Mutating an antibody Fv against a sigma-70 region 4 protein

The target is an RNA polymerase sigma-70 region 4 domain-containing protein from Bacillaceae, possibly just one domain of it: MVQGTMSAFEYFVKQLDYQVQTLEMILSMKEEGKSVEEISEFVGVSPTEVNKARPKHLEVAKEDLNRYQRRLKRGL

The starting Fv, with heavy chain (HC) and light chain (LC) each numbered sequentially: VH: EVQLVESGGGLVQPGGSLRLSCAASGFTISDYHMHWVRQSPGKGLEWVARINLSFGATRYADSVKGRFTISADTSKNTAYLQMNSLRAEDTAIYYCSRSPQRGPSQFDYWGQGTLVTVSS VL: DIQMTQSPILLSASVGDRVTITCRASQDIYRFLAWYQQRTNGSPRLLIYSYYLLASGVPSRFSGSRSGTDFTLTISSLQPEDIADYYCQQLFSEKSTFGAGTKVEIK

This is the structural model for those sequences.
């Protein structure tokens, strides 16, 4: 992780993008029939987090990420 | 400053064994997945093994399963690759690398590599 | 296993040219693609992860994009220090795999 000064908004957008990537990995592996244990180990999330992940969570996160990334680009 | 330094490569006869070391500095290896990747003219870059210290899990490429063992000593901040029953096709430069434990698994830092030559 | 087909194998270009390297995955790998640079006698260096995100310290002339299972690395204006081999890697499966590489040289 890069240390140093980063705007709070840049940090928020990076954290949201990380959440989107994590959800995509979880849901993709579920769709391919991987077990909760396999997903938990590979993605580095708890079995509870695996079980709770839903397509709607990913869609909302993607919508937010897209909106905030556009704002970040304009605010450079 | 993140650094990974491989050692232990050398010339070995088929059927022989070698142990590679990957000394890490600038980060704690238990916070990452640790990997071995090898590179040869015939096969290019080939992922070999991964250790996930948080889960105590290991994974291996099919080509090395049963012959190679990845391990780590957190007190020395060092990962290892024990290579047994070596074959000519194991001849390669062996790199260690790390990846995030959560989410996408990009290999963000690599060592300089150590050469393993398996020849009669 | 997921195979990564990289093209071209060899790319000759002039300084300042726009350079494009492609990788095709044998199945959907979603966003889980990284690009690496390897200079002569060097080790791989991460350029891009999640197909479009620049790694720390990587010049902005490097960019990545995706269309389905086709992934592209672009160098907008080739510099002499960009002479290297370039590799893609899929990171979707536990058994990660790499493309065969693209050698970029100055003509």
């Amino acid at each position: 992780m890069v240390q140093g000064t980063m705007s709070a908004f840049e940090y928020f957008v990076k954290q949201l993008d990380y959440q989107v990537q994590t959800l995509e990995m979880i849901l993709s592996m579920k769709e391919e029939g991987k077990s909760v244990e396999e997903i938990s180990e590979f993605v580095g999330v708890s079995p509870t987090e695996v079980n709770k992940a839903r397509p709607k969570h990913l869609e909302v996160a993607k919508e937010d990420l897209n909106r905030y990334q556009r704002r970040l680009k304009r605010g450079l | 400053e993140v650094q990974l330094v491989e050692s232990g490569g050398g010339l070995v006869q088929p059927g022989g064994s070698l142990r590679l070391s990957c000394a890490a500095s600038g980060f704690t290896i238990s916070d990452y997945h640790m990997h071995w990747v090898r590179q040869s003219p015939g096969k290019g870059l080939e992922w070999v093994a991964r250790i996930n210290l948080s889960f105590g899990a290991t994974r291996y490429a099919d080509s090395v399963k049963g012959r190679f063992t990845i391990s780590a000593d957190t007190s020395k901040n060092t990962a290892y690759l024990q290579m047994n029953s070596l074959r000519a096709e194991d001849t390669a430069i062996y790199y260690c690398s790390r990846s995030p434990q959560r989410g996408p698994s990009q290999f963000d830092y690599w060592g300089q590599g150590t050469l393993v030559t398996v020849s009669s | 296993d997921i195979q990564m087909t990289q093209s071209p194998i060899l790319l000759s270009a002039s300084v300042g040219d726009r350079v494009t390297i492609t990788c095709r995955a044998s199945q959907d790998i979603y966003r889980f693609l990284a690009w690496y640079q390897q200079r002569t006698n060097g080790s791989p260096r991460l350029l891009i992860y999640s197909y479009y995100l620049l790694a720390s310290g990587v010049p902005s002339r490097f960019s990545g994009s995706r269309s389905g299972t086709d992934f592209t690395l672009t160098i907008s204006s080739l510099q002499p220090e960009d002479i290297a081999d370039y590799y893609c890697q899929q990171l979707f499966s536990e058994k990660s795999t790499f493309g065969a590489g693209t050698k970029v040289e100055i003509k």

All structures and binding effects here are predicted by computation, not measured.

LC Glu94 rests against target Phe42, near the like charge of target Glu41. Does the LC E94R mutant hold the target more tightly? Seemingly not; its predicted grip loosens. No reliable pose emerges to show why a favorable-looking charge swap costs binding. The starting design remains the template for further mutations.

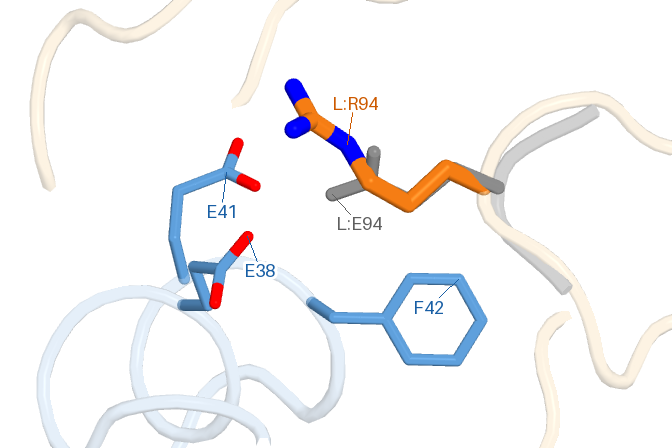
LC E94R near target Glu38, Glu41 and Phe42, with the old side chain gray, the new one orange and target residues blue. Throughout, dashed lines are the polar contacts of just the one model drawn; the text goes by what most predictions agree on, which may be fewer bonds.

LC Phe32 packs against target Glu24 and Met25. What is the expected effect of LC F32Y? It is expected to diminish binding, so Phe stays. The mutant's placement is uncertain, but a hydroxyl may be hard to accommodate beside the greasy methionine.

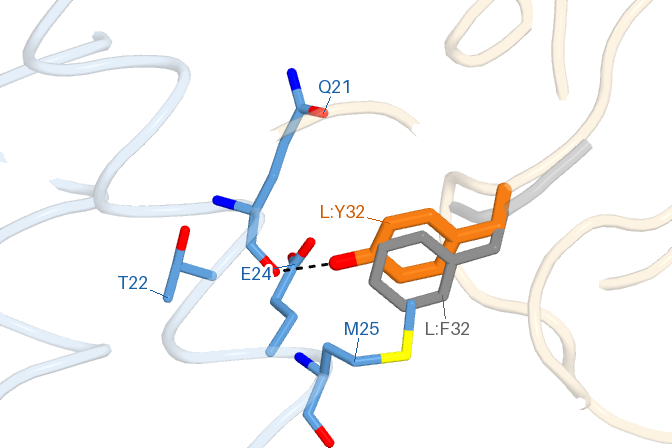
LC F32Y with target Gln21, Thr22, Glu24 and Met25.

LC Phe92 lies against target Ser28 and Glu32. Is binding up, down or flat after LC F92Y? Down, by prediction, and the template is unchanged. The complex cannot be modelled with confidence; perhaps the site lacks room for a longer side chain.

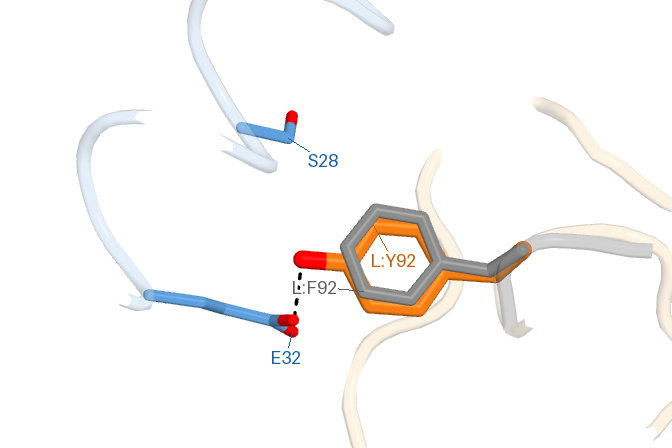
LC F92Y with target Ser28 and Glu32.

LC Ser93 only grazes target Phe42. After LC S93A, how well does the antibody bind? Probably less well than the template, the prediction says, so Ser is retained. No dependable pose results, and so faint a contact does not explain the loss.

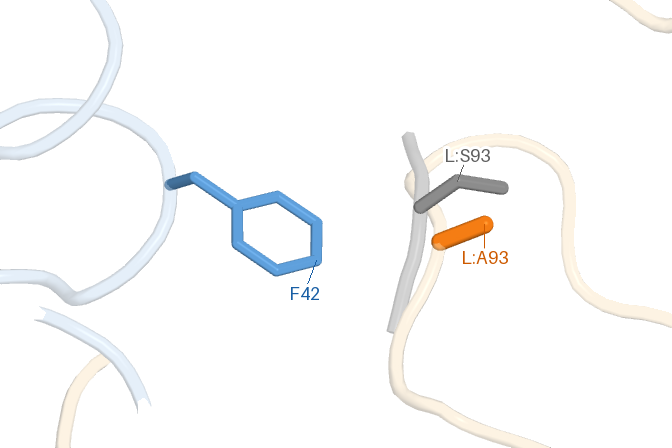
LC S93A with target Phe42.

HC Ala57 sits against target Glu41. Does HC A57S tighten the hold? Seemingly yes, in the model. HC Ser57 keeps the packing and adds a hydrogen bond to that glutamate, which HC Arg50, Asn52 and Arg59 already engage. A small hydroxyl probably supplies another partner without crowding the others. This mutant becomes the template.

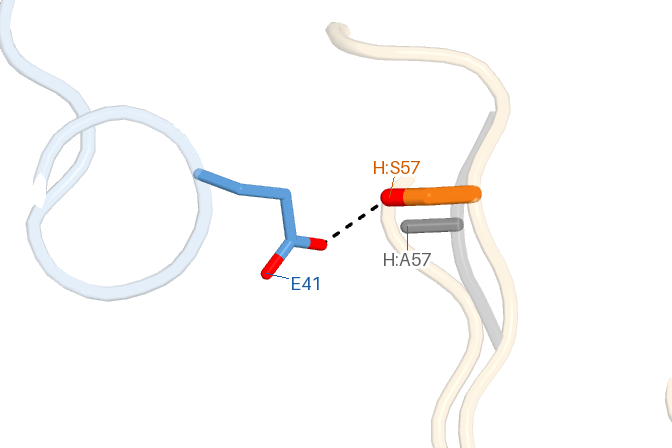
HC A57S with target Glu41.

LC Ser50 forms a hydrogen bond with target Gln21. What should we expect from LC S50F? It is expected to diminish binding greatly and is set aside. There is no trustworthy pose, but the phenyl ring cannot make that bond and is probably too bulky for the space.

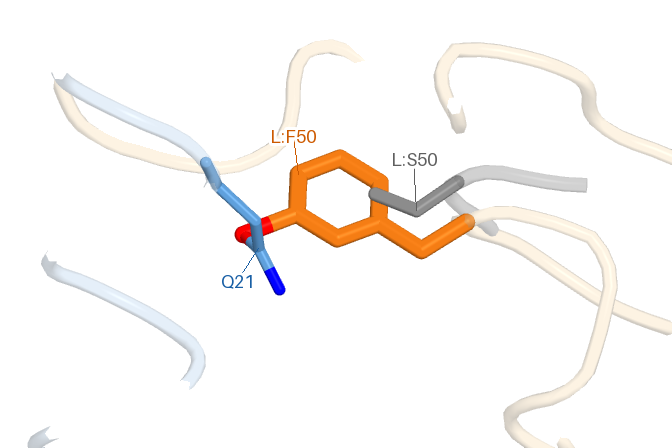
LC S50F with target Gln21.

LC Tyr30 packs on target Ser28 and hydrogen-bonds to target Glu32. Up, down or flat after LC Y30D? Predicted binding is far down, and the template stands. The mutant finds no convincing position on the target. A likely cause is repulsion between the new aspartate and target Glu24, Glu31 and Glu32.

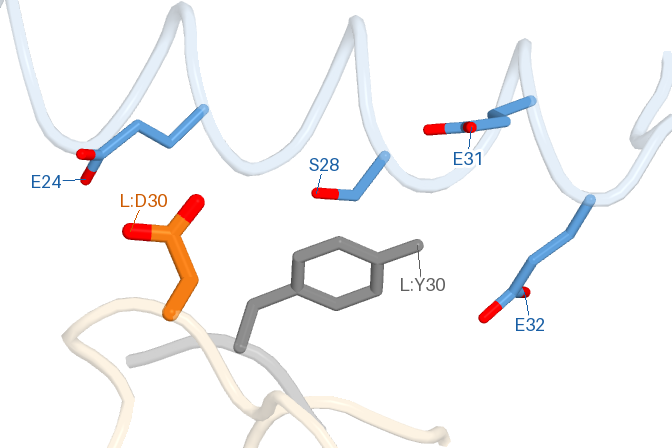
LC Y30D with target Glu24, Ser28, Glu31 and Glu32.

HC Arg102 makes a salt bridge with target Glu49, packs on target Val45 and has a backbone hydrogen bond to target Tyr18. How well does the HC R102T mutant bind? Probably less well, by computation, so Arg stays. Threonine trades those contacts for packing on target Gly44. It has no charge and is presumably too short to reach the glutamate.

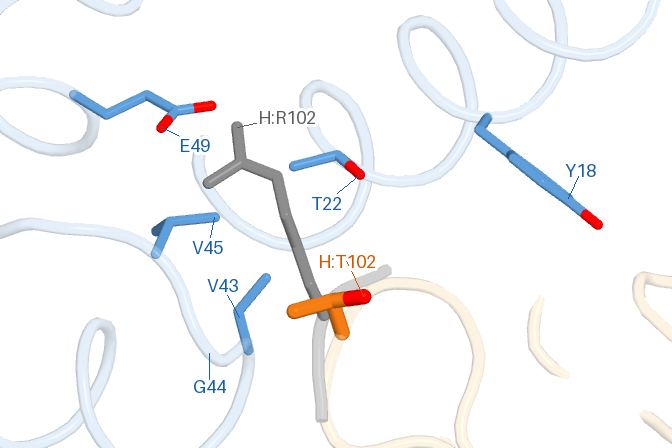
HC R102T with target Tyr18, Val43, Gly44, Val45 and Glu49.

HC Asn52 hydrogen-bonds to both the side chain and the backbone of target Glu41. Does HC N52Y give a firmer hold? Seemingly not; the predicted grip loosens sharply, and the mutation is dropped. No credible pose is found. A large ring probably cannot fit where the compact amide makes its two bonds.

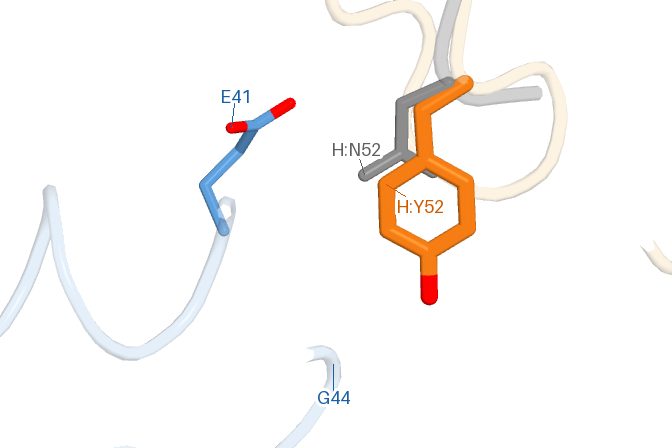
HC N52Y, laid onto the template's pose, with target Glu41 and Gly44.

Back at HC Arg102, with its links to target Tyr18, Val45 and Glu49, what is the expected effect of HC R102E? It is expected to weaken binding, leaving the template as it is. The new glutamate merely brushes target Val43 and Gly44, although HC Phe55 gains packing on target Glu37. The lost salt bridge probably matters, and the site now pairs like charges.

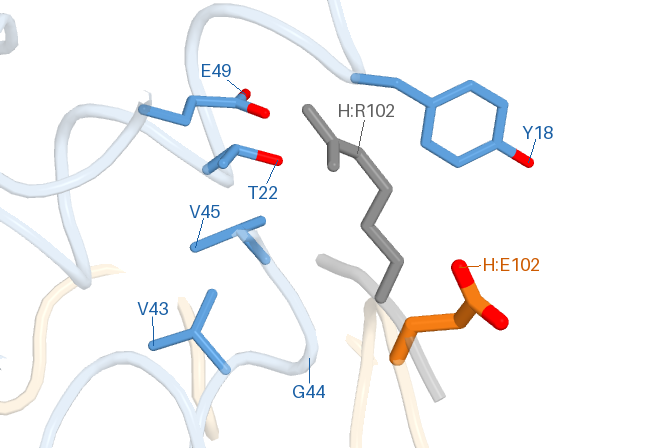
HC R102E with target Tyr18, Val43, Gly44, Val45 and Glu49.

HC R102F puts an aromatic ring in place of the same salt-bridging arginine. Is binding up, down or flat? Down in the prediction, so Arg is kept. The ring packs only on target Gly44. Thr, Glu and Phe all lose the bridge to target Glu49, suggesting that the position needs positive charge as well as reach.

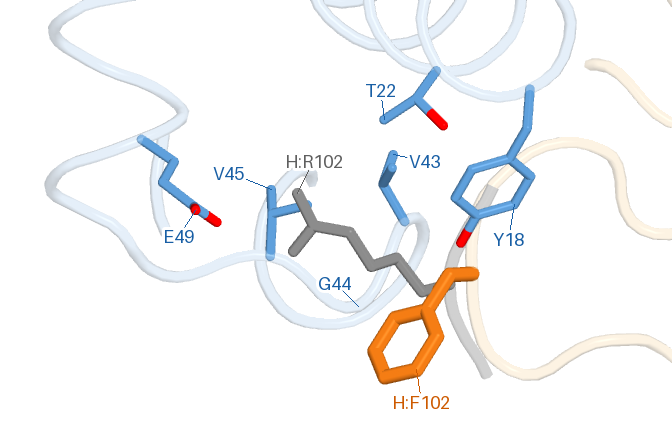
HC R102F with target Tyr18, Val43, Gly44, Val45 and Glu49.

HC Gly103 shares a backbone-to-backbone hydrogen bond with target Val43. After HC G103L, how well does the antibody bind? Probably better than before, according to the model, and this becomes the template. Leucine keeps the bond and packs on target Tyr18, Gln21 and Met25. HC Pro104 shifts from target Tyr18 and Gln21 to target Phe42 and Val43, while HC Phe55 picks up target Glu37. The leucine appears to fill a largely hydrophobic space that glycine cannot.

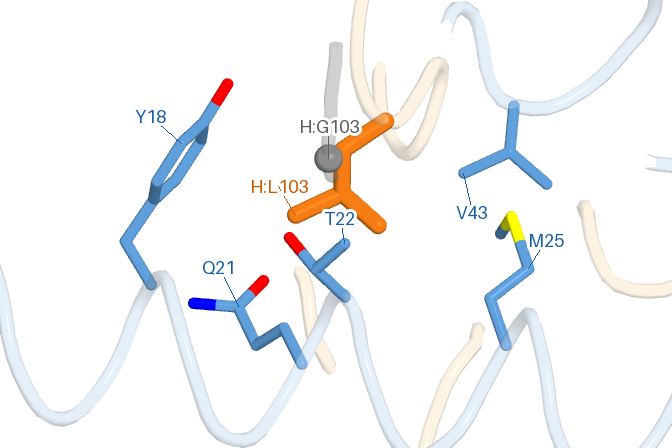
HC G103L with target Tyr18, Gln21, Thr22, Met25 and Val43.

In this template, LC Tyr30 packs on target Ser28 and hydrogen-bonds to target Glu31, while LC Phe92 touches target Ser28 and Glu32. Does the LC Y30K + F92L mutant hold on more tightly? Seemingly yes, as computed, and both mutations enter the template. Each new side chain packs only on target Ser28. Elsewhere, HC His33 and Arg50 gain packing on target Phe42, and LC Phe32 on target Gln21. Lysine may suit the acidic surroundings, though it forms no salt bridge, and the smaller leucine may let the Fv settle closer. Neither mutation can be credited alone.

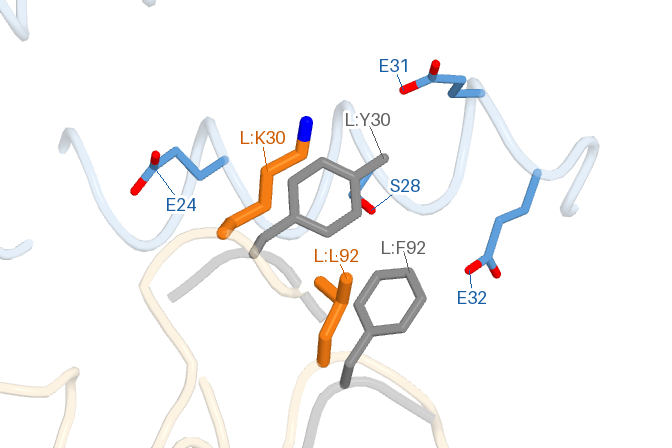
LC Y30K + F92L with target Glu24, Ser28, Glu31 and Glu32.

LC Ser93 still has only a glancing contact with target Phe42. What is LC S93T expected to do? It is expected to have essentially no effect on binding, so the template keeps Ser. Threonine touches that ring just as lightly, and LC Tyr52 loses a hydrogen bond to target Gln69. Since Thr is tolerated and Ala is not, the hydroxyl may help shape the loop.

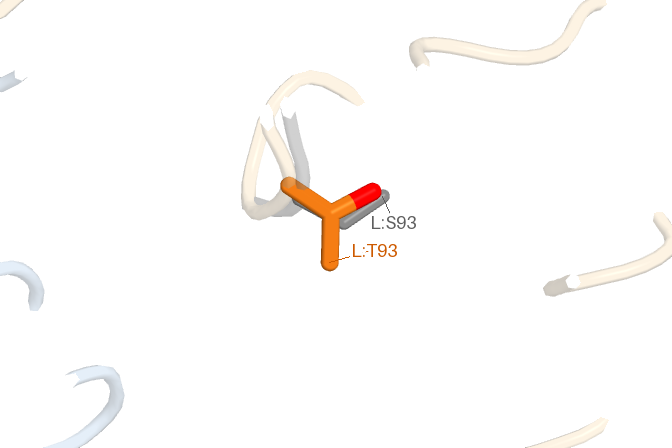
Close-up of LC S93T, with no target residue near enough to draw.

HC Arg59 forms a salt bridge with target Glu41, and LC Phe32 packs on target Gln21, Glu24 and Met25. Up, down or flat after HC R59M + LC F32L? Predicted binding is down, and neither mutation is kept. The methionine makes no lasting contact, and the leucine loses target Glu24. HC Arg50 also loses its bridge to target Glu41, HC Asn52 its bond to that residue's backbone, and HC His33 its packing on target Phe42. HC Phe55 gains target Gly44 and Val45, and HC Gln101 a backbone hydrogen bond to target Tyr18. The weakened network around the glutamate is a plausible cause, but the two mutations' effects cannot be separated.

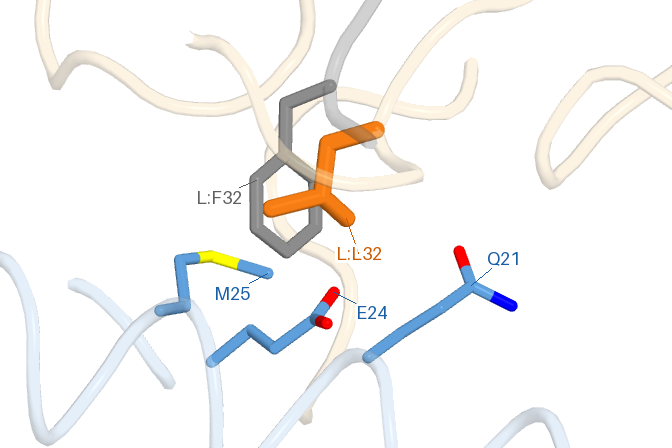
LC F32L with target Gln21, Glu24 and Met25.

LC Leu91 lightly touches target Met25 and Phe42. How well does the LC L91D mutant bind? Probably less well, on this prediction, so Leu remains. Aspartate just skims target Met25, and LC Ser50 loses its hydrogen bond to target Gln21. A charge beside this nonpolar patch is probably costly and may disturb its neighbors.

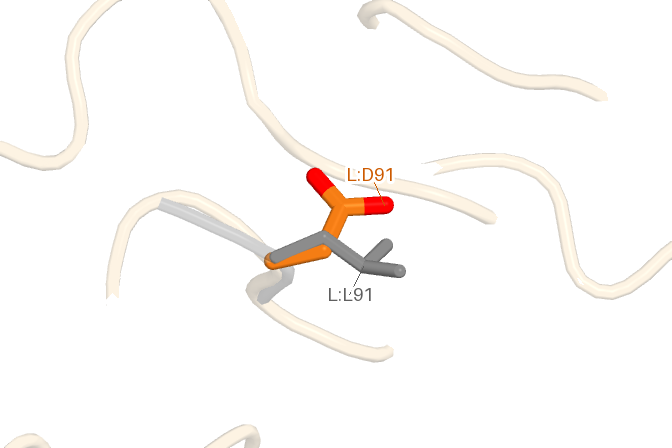
Close-up of LC L91D, with no target residue near enough to draw.

The best design overall carries HC A57S + G103L and LC Y30K + F92L. Its interface is modelled with confidence, and it is predicted to bind far better than the starting Fv.

Its sequence: VH: EVQLVESGGGLVQPGGSLRLSCAASGFTISDYHMHWVRQSPGKGLEWVARINLSFGSTRYADSVKGRFTISADTSKNTAYLQMNSLRAEDTAIYYCSRSPQRLPSQFDYWGQGTLVTVSS VL: DIQMTQSPILLSASVGDRVTITCRASQDIKRFLAWYQQRTNGSPRLLIYSYYLLASGVPSRFSGSRSGTDFTLTISSLQPEDIADYYCQQLLSEKSTFGAGTKVEIK

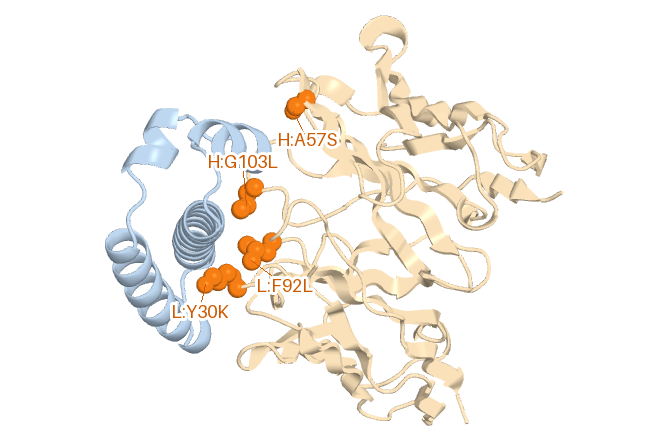
The whole final complex, with the target pale blue, the Fv pale orange and side chains that differ from the start as orange spheres.

Against this target, the predictions favor surrounding target Glu41 with positive charges at HC Arg50 and Arg59 and compact hydrogen-bond donors at HC Asn52 and Ser57. Long, basic side chains meet other acidic sites too: HC Arg102 reaches target Glu49, and LC Arg31, which is never varied, pairs with target Asp17 and Glu24.

Between these sites, the predictions favor nonpolar packing. HC Leu103, HC Pro104 and LC Phe32 together cover target Tyr18, Gln21, Met25, Phe42 and Val43, with LC Leu91 at the edge. Small, polar LC Ser50 suits target Gln21, LC Lys30 and Leu92 work as a pair beside target Ser28, and LC position 93 does best with Ser or Thr.

The predictions argue against large rings at HC 52 or LC 50, Tyr at LC 32 or 92, and acids at LC 30, LC 91 or HC 102. Positive charge is not favored everywhere, however: at LC 94, Arg gives weaker predicted binding than Glu despite the acidic target residue nearby.